# Minibinder substitutions against a family I36 peptidase inhibitor

The target was an *Amycolatopsis* protein of peptidase inhibitor family I36, or possibly one domain of it.

Target sequence: MIHARTGRHARRGRGITALSLAIGLSFATAPTAAAAAPEEHCVYSVTSQTYDCYDTVDQAHARGERLASASAEIIGGMVFEHINYGGRSLTLLVPEPCPKNDLVDFWFPLEDHVLRNEISSVQGWSTCWVWLYRQDGSREGPYRGDHADVGSHINDETWVVGLS

Starting binder sequence: QELYRKLTLKEKLELIKEYAEEQGYSKKDKFAMIQALMKAMENSGQKIDTLKDLQEFMKEFEKWRKENNQ

Computed backbone of the complex, before any changes:
Amino acid sequence: MIHARTGRHARRGRGITALSLAIGLSFATAPTAAAAAPEEHCVYSVTSQTYDCYDTVDQAHARGERLASASAEIIGGMVFEHINYGGRSLTLLVPEPCPKNDLVDFWFPLEDHVLRNEISSVQGWSTCWVWLYRQDGSREGPYRGDHADVGSHINDETWVVGLS
Amino acid sequence: QELYRKLTLKEKLELIKEYAEEQGYSKKDKFAMIQALMKAMENSGQKIDTLKDLQEFMKEFEKWRKENNQ
């Protein structure tokens, strides 16, 4: 089941240097994020039925990797607020590669998620293809692999993500 | 009369959410119920288009869920 990653692996060399050159002034180490900065990167697991959001992609990815390690989940897809995989994101974990049975196998309603009506780019992972459903039930797809722009007639109109 | 009006996806999701709230489901459990119900409708091959269709399907789904401790 372990799939060779393409080169798409988000290999984050530790670019963040808490360069804290030493502020001997007992100052808060980082500029304090303004209160309540939105959590921009979320992970949903079908298996654990958890829905958690994090301030960085690395935190979300680490959560996904822990779940995959513990429960044999995989990434089925990712959806993004902006074109070119930018902005807020939602990573969708599934218990298995999508069956190729001509059905949508996993459904992710975006009711309370900040990406409702905001999705502009998507990635199908593993064997999964992405479907984007409008509130009336019409849909676009399948999106196979990486799609840096879902198209103007569906951009920012998605209410439910499906994986098939 | 209202029973035969065709529902949009948004309306279906709203009705499913309202039903889950009436049954006392948590927010997490509501997401799981919506996903399971949508998948069950897809797998059934039935056309669940009207309020009557949805109500009947949800009753059967909940019966199945209780019998299977879901």

All structures and binding outcomes here were computed, and none was checked by experiment.

## Glutamate 21 to lysine

The starting binder, the initial reference, had no reliable modelled pose, so Glu21 in its first helix had no assignable contacts. With lysine there, the candidate was predicted to bind about as well, and the reference was kept. Lys21 made no consistent contact with the target, which may explain why reversing the charge mattered little.

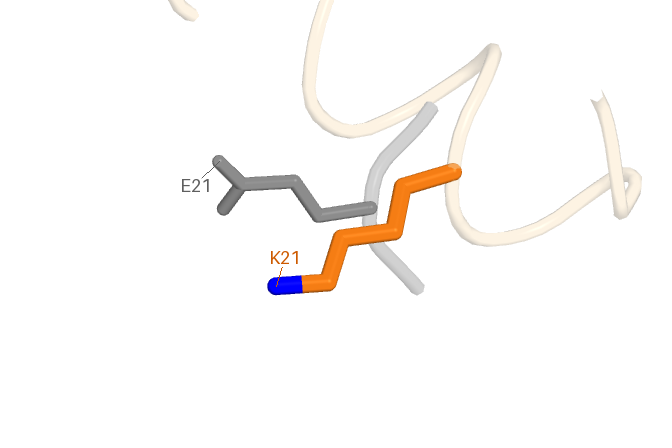
Glutamate 21 to lysine, with the old side chain gray and the new one orange; target residues would be blue, but none is near enough to draw. Throughout, dashed lines are the polar contacts of just the one model drawn; the text follows the consensus of the predictions, so the two can differ.

## Leucine 9 to isoleucine, glutamine 35 to phenylalanine, glutamate 42 to glutamine

Leu9 sat in the binder's first helix and Gln35 and Glu42 in its second, all without known contacts. This candidate came out behind in the prediction and was dropped. Its placement was also uncertain, so contacts offered no explanation.

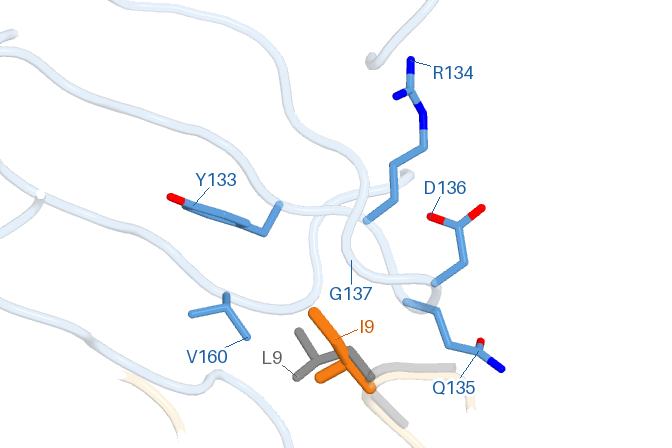
Leucine 9 to isoleucine near target Tyr133 to Gly137, with the old binder overlaid on the new pose.

## Leucine 13 to glycine, glutamine 35 to arginine, glutamate 42 to tyrosine

These substitutions paired Leu13 in the binder's first helix with the same two second-helix positions, none with established partners. The model rated the candidate less likely to bind, and the reference stayed. No dependable pose emerged. Glycine tends to destabilize helices, but its effect was not isolated.

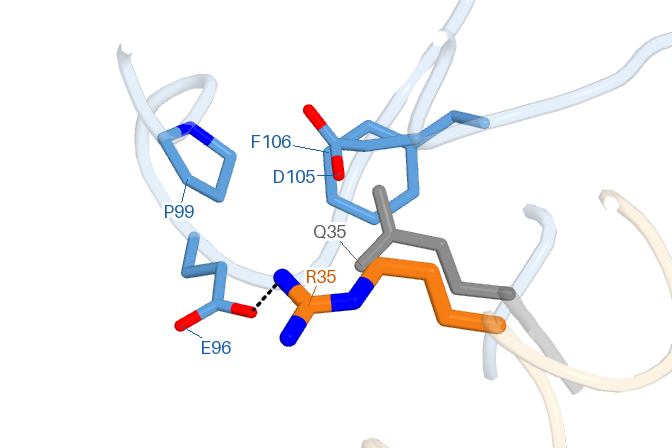
Glutamine 35 to arginine near target Asp105 and Phe106, with the old binder overlaid on the new pose.

## Lysine 28 to arginine, phenylalanine 31 to proline, methionine 38 to glutamate

All three positions lay along the binder's second helix, their contacts unknown. Predicted binding was worse, and the candidate, which also lacked a settled pose, was discarded. Proline may have disrupted the helix, or losing two hydrophobic side chains may have hurt.

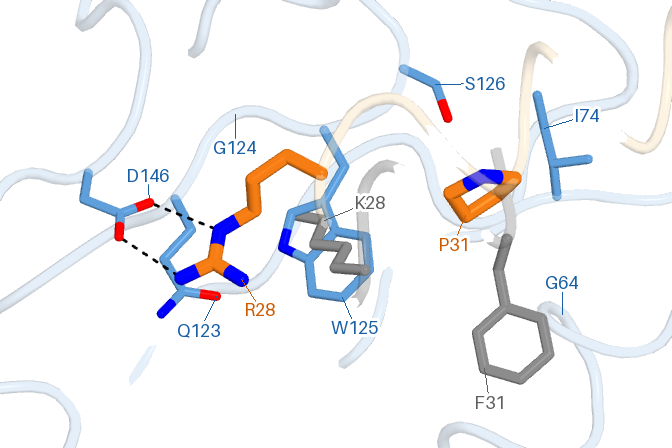
Lysine 28 to arginine and phenylalanine 31 to proline near target Gln123 to Ser126, with the old binder overlaid on the new pose.

## Leucine 9 to serine

Binder Leu9, with no defined partner, alone became a small polar residue. The prediction put this candidate behind the reference, which was retained. Ser9 could not be placed reliably against the target, leaving the cause open.

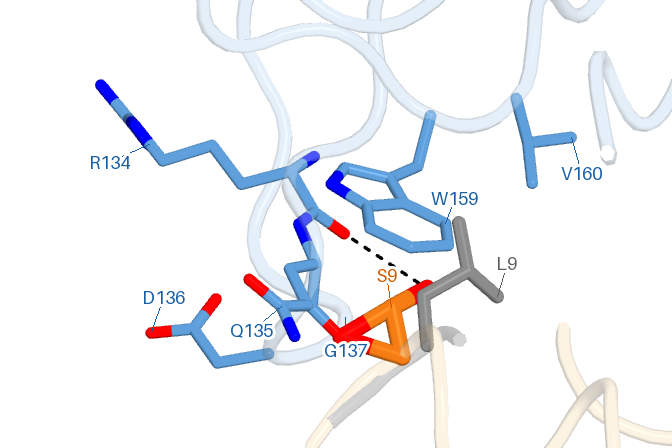
Leucine 9 to serine near target Gln135 and Trp159, with the old binder overlaid on the new pose.

## Leucine 9 to serine, leucine 13 to isoleucine, asparagine 43 to serine

The serine substitution was combined with changes at binder Leu13 and second-helix Asn43, whose contacts were likewise undetermined. The combination was predicted to bind worse and was set aside. Its pose remained uncertain, and the additions did not make up for Ser9.

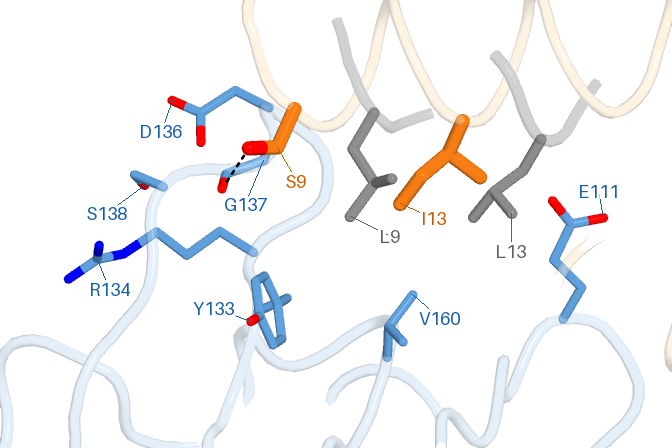
Leucine 9 to serine and leucine 13 to isoleucine near target Glu111, Tyr133 and Val160.

## Leucine 9 to phenylalanine

Here binder Leu9, still without assigned contacts, became a larger aromatic residue. By the model, binding was less likely, so the reference did not change. No trustworthy pose explained the result, but extra hydrophobic bulk alone evidently did not help.

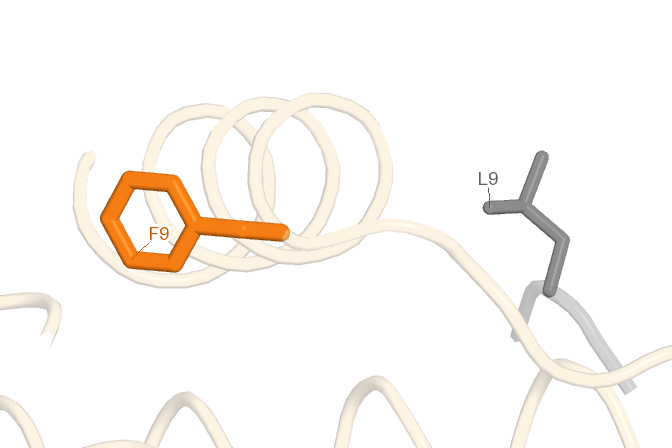
Leucine 9 to phenylalanine, with the old binder overlaid on the new pose and no target residue near enough to draw.

## Leucine 9 to glutamine, lysine 17 to leucine, lysine 39 to arginine

Leu9 and Lys17 in the binder's first helix and Lys39 in its second had no known partners. This candidate came out ahead in the prediction and became the reference, carrying all three substitutions forward.

Contacts could now be assigned. Binder Gln9 hydrogen-bonded to the backbone of target Arg134, made a backbone-to-backbone hydrogen bond with Gln135, and lay against Asp136 and Gly137. Binder Arg39 rested on target Trp107, while Leu17 had no stable target contact. This comparison could not divide the credit among them.

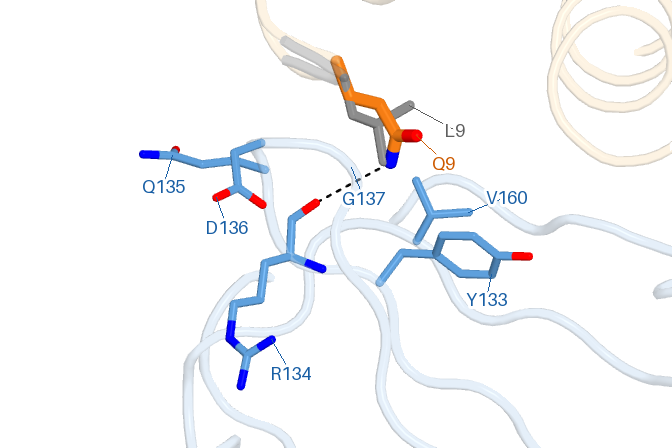
Leucine 9 to glutamine beside target Arg134, Gln135, Asp136 and Gly137.

## Threonine 8 to aspartate

Thr8, in the loop before the binder's first helix, only grazed target Gln135. The aspartate candidate was predicted to bind better and was adopted as the reference. Asp8 brushed target Gln135 and Asp136, too lightly to explain the gain. Aspartate often stabilizes the start of a helix, which may have contributed.

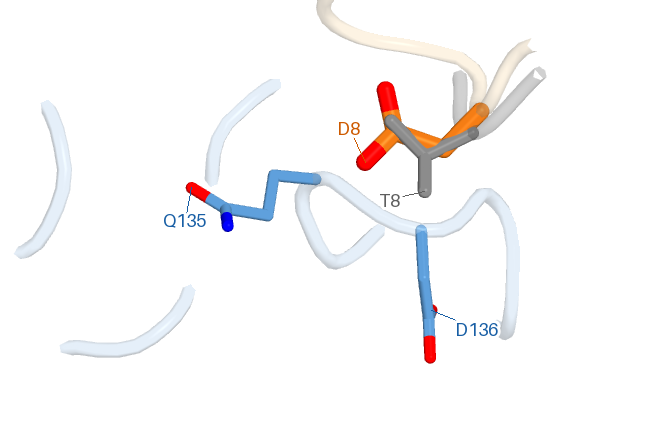
Threonine 8 to aspartate beside target Gln135 and Asp136.

## Glutamine 35 to asparagine

Binder Gln35 lay against target Trp107 and hydrogen-bonded to its backbone. With asparagine, the candidate fell far behind in the prediction and was rejected. The pose became unreliable. Asparagine keeps the amide but is one carbon shorter, so it probably could not reach the same backbone partner.

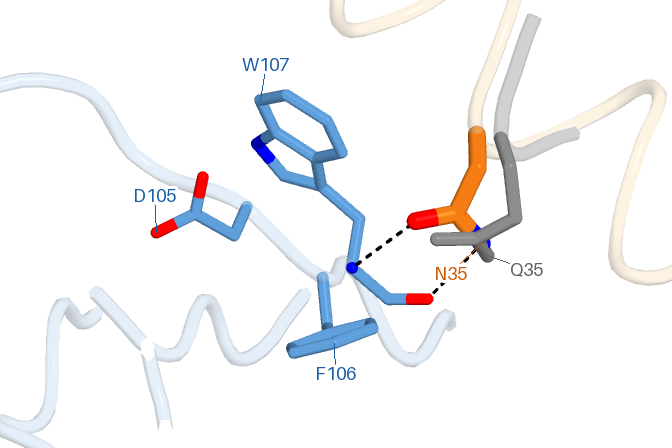
Glutamine 35 to asparagine near target Asp105, Phe106 and Trp107.

## Leucine 17 to lysine

Binder Leu17, which had no consistent target contact, was returned to its starting identity. The model made this candidate far less likely to bind, and leucine was kept. The defined pose was lost, which direct contacts did not explain. Leucine may have supported the binder's own helix packing, holding other side chains in position.

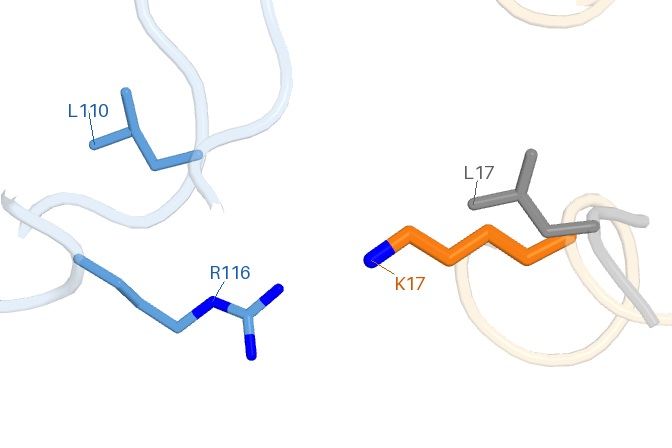
Leucine 17 to lysine near target Leu110 and Arg116, with the candidate overlaid on the earlier design's pose.

## Glutamate 14 to arginine, lysine 28 to leucine, arginine 39 to tyrosine

Binder Glu14 skimmed target Trp159, Lys28 skimmed target Gln49, and Arg39 leaned on target Trp107. Predicted binding was much worse, and the reference stood. The candidate had no secure pose. The rigid Tyr39 may have fitted poorly against the tryptophan, but either accompanying substitution could have been responsible.

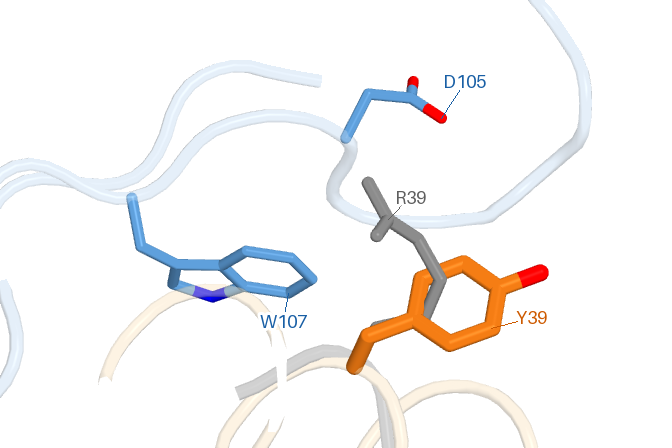
Arginine 39 to tyrosine near target Asp105 and Trp107.

## Glutamine 9 to leucine

In the reference, binder Gln9 touched target Gly137 and shared a backbone hydrogen bond with Gln135. Restoring the starting leucine gave a candidate predicted to bind far better, and it became the reference.

Leu9 kept both contacts and added packing against target Tyr133. Elsewhere, binder Asp8 settled against target Asp136, and binder Glu42 gained a hydrogen bond to Tyr133. Leucine probably suited the aromatic surface better than an amide did. Shape seemed to matter too, since phenylalanine had fared worse than leucine in the starting binder.

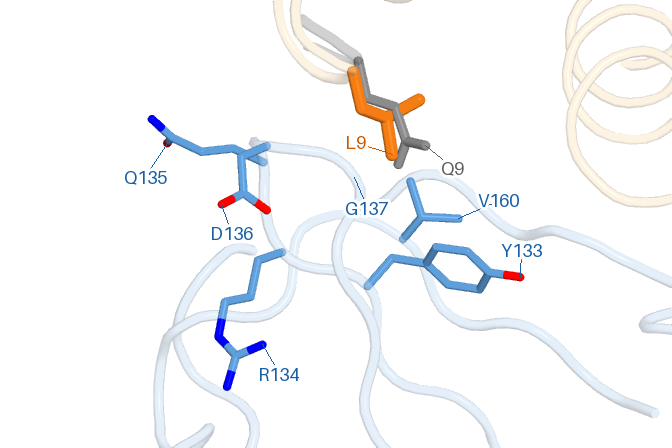
Glutamine 9 to leucine beside target Tyr133, Gln135 and Gly137.

## Phenylalanine 31 to leucine, methionine 38 to threonine, glutamate 42 to arginine

Binder Phe31 nestled against target Tyr44, Val46, Gln49 and Phe108. Met38 and Glu42 both contacted target Trp107 and Tyr133, and Glu42 also hydrogen-bonded to Tyr133 and formed a salt bridge with target Arg139.

The candidate came out far behind in the prediction and was not kept. It could no longer be placed with confidence. Smaller side chains at 31 and 38 probably reduced packing, and Arg42 would have faced a like charge, though these effects were not separated.

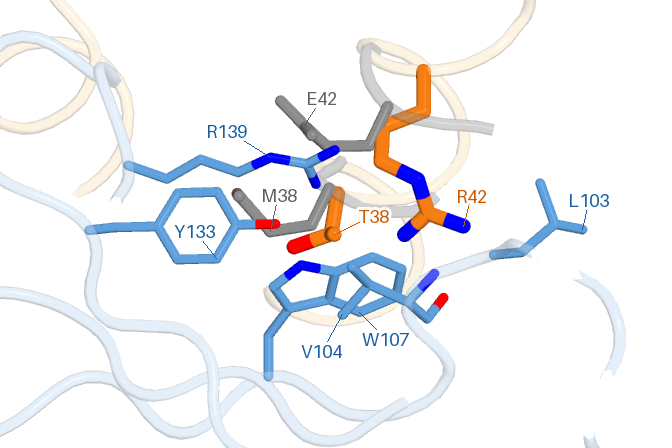
Glutamate 42 to arginine and methionine 38 to threonine near target Trp107, Tyr133 and Arg139, with the candidate overlaid on the earlier design's pose.

## Aspartate 8 to asparagine, lysine 10 to alanine, arginine 39 to glutamine

Binder Asp8 lay against target Asp136, and Arg39 against target Trp107. Binder Lys10 contacted target Gln135 and Trp159, with a backbone hydrogen bond to Gln135. By the model, this candidate was more likely to bind, and it took over as the reference.

Asn8 now rested on target Gln135, while Ala10 and Gln39 kept their predecessors' contacts. Binder Leu13 gained packing on target Pro109, and binder Lys27 on target Gln49. Removing a negative charge beside Asp136 or trimming the lysine may have allowed a closer fit, but neither was tested alone.

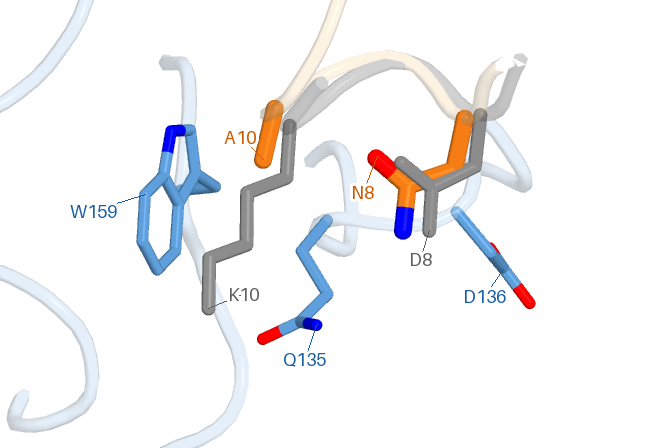
Lysine 10 to alanine and aspartate 8 to asparagine beside target Gln135, Asp136 and Trp159.

## Asparagine 8 to aspartate, leucine 13 to serine, lysine 28 to glutamate

Binder Asn8 contacted target Gln135, Leu13 sat against target Pro109, and Lys28 just reached target Gln49. The candidate was predicted to bind far worse, so the reference held.

Asp8 contacted target Gln135 and Asp136, Glu28 packed against Gln49, and binder Leu9 picked up target Val160, but Ser13 had no lasting contact. Losing the hydrophobic contact with Pro109 was a plausible cause, though unproven. Aspartate at 8 had helped earlier, so it was not simply unsuitable.

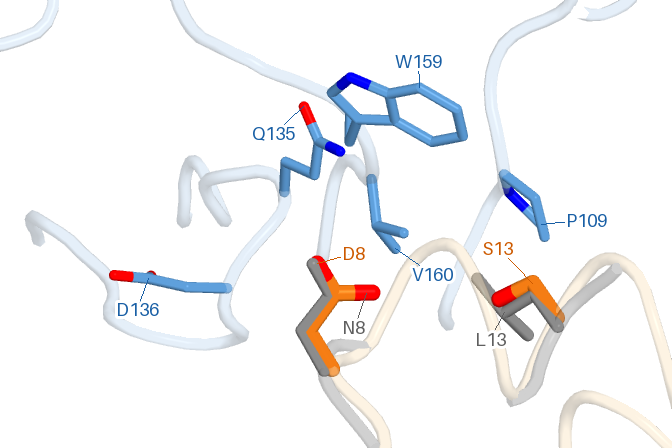
Asparagine 8 to aspartate and leucine 13 to serine near target Pro109, Gln135 and Asp136.

## The best design and what the target favored

Best binder sequence: QELYRKLNLAEKLELILEYAEEQGYSKKDKFAMIQALMQAMENSGQKIDTLKDLQEFMKEFEKWRKENNQ

This design was predicted to bind far better than the start, with a confidently modelled interface. It retained threonine 8 to asparagine, lysine 10 to alanine, lysine 17 to leucine and lysine 39 to glutamine.

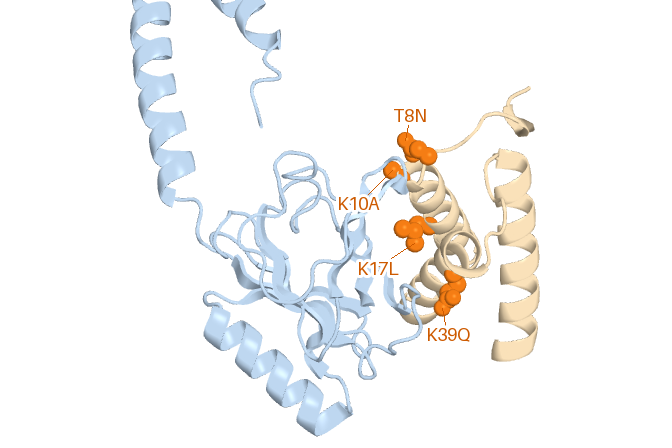
The whole final complex, with the target pale blue, the binder pale orange and side chains that differ from the start as orange spheres.

On the binder's first helix, the predictions favored Leu9 against target Tyr133, with the backbones of positions 9 and 10 bonded to target Gln135. Alanine sufficed at 10, beside target Trp159. Leu13 covered target Pro109, and Leu17 mattered greatly despite lacking steady target contact.

The binder's second helix supplied hydrophobic packing: Phe31 against target Tyr44, Val46 and Phe108, Ile34 against Pro109, and Met38 against Trp107 and Tyr133. Among its polar residues, Gln35 reached the backbone of target Trp107, Gln39 lay against that tryptophan, Glu42 paired with target Tyr133 and Arg139, and Asn43 bonded to the backbone of target Val104.

The predictions most clearly disfavored shortening binder Gln35, putting lysine at 17, and replacing Leu9 with serine, glutamine or phenylalanine. Combined substitutions also argued, less directly, against shrinking Leu13, Phe31 or Met38, or reversing the charge of Glu42.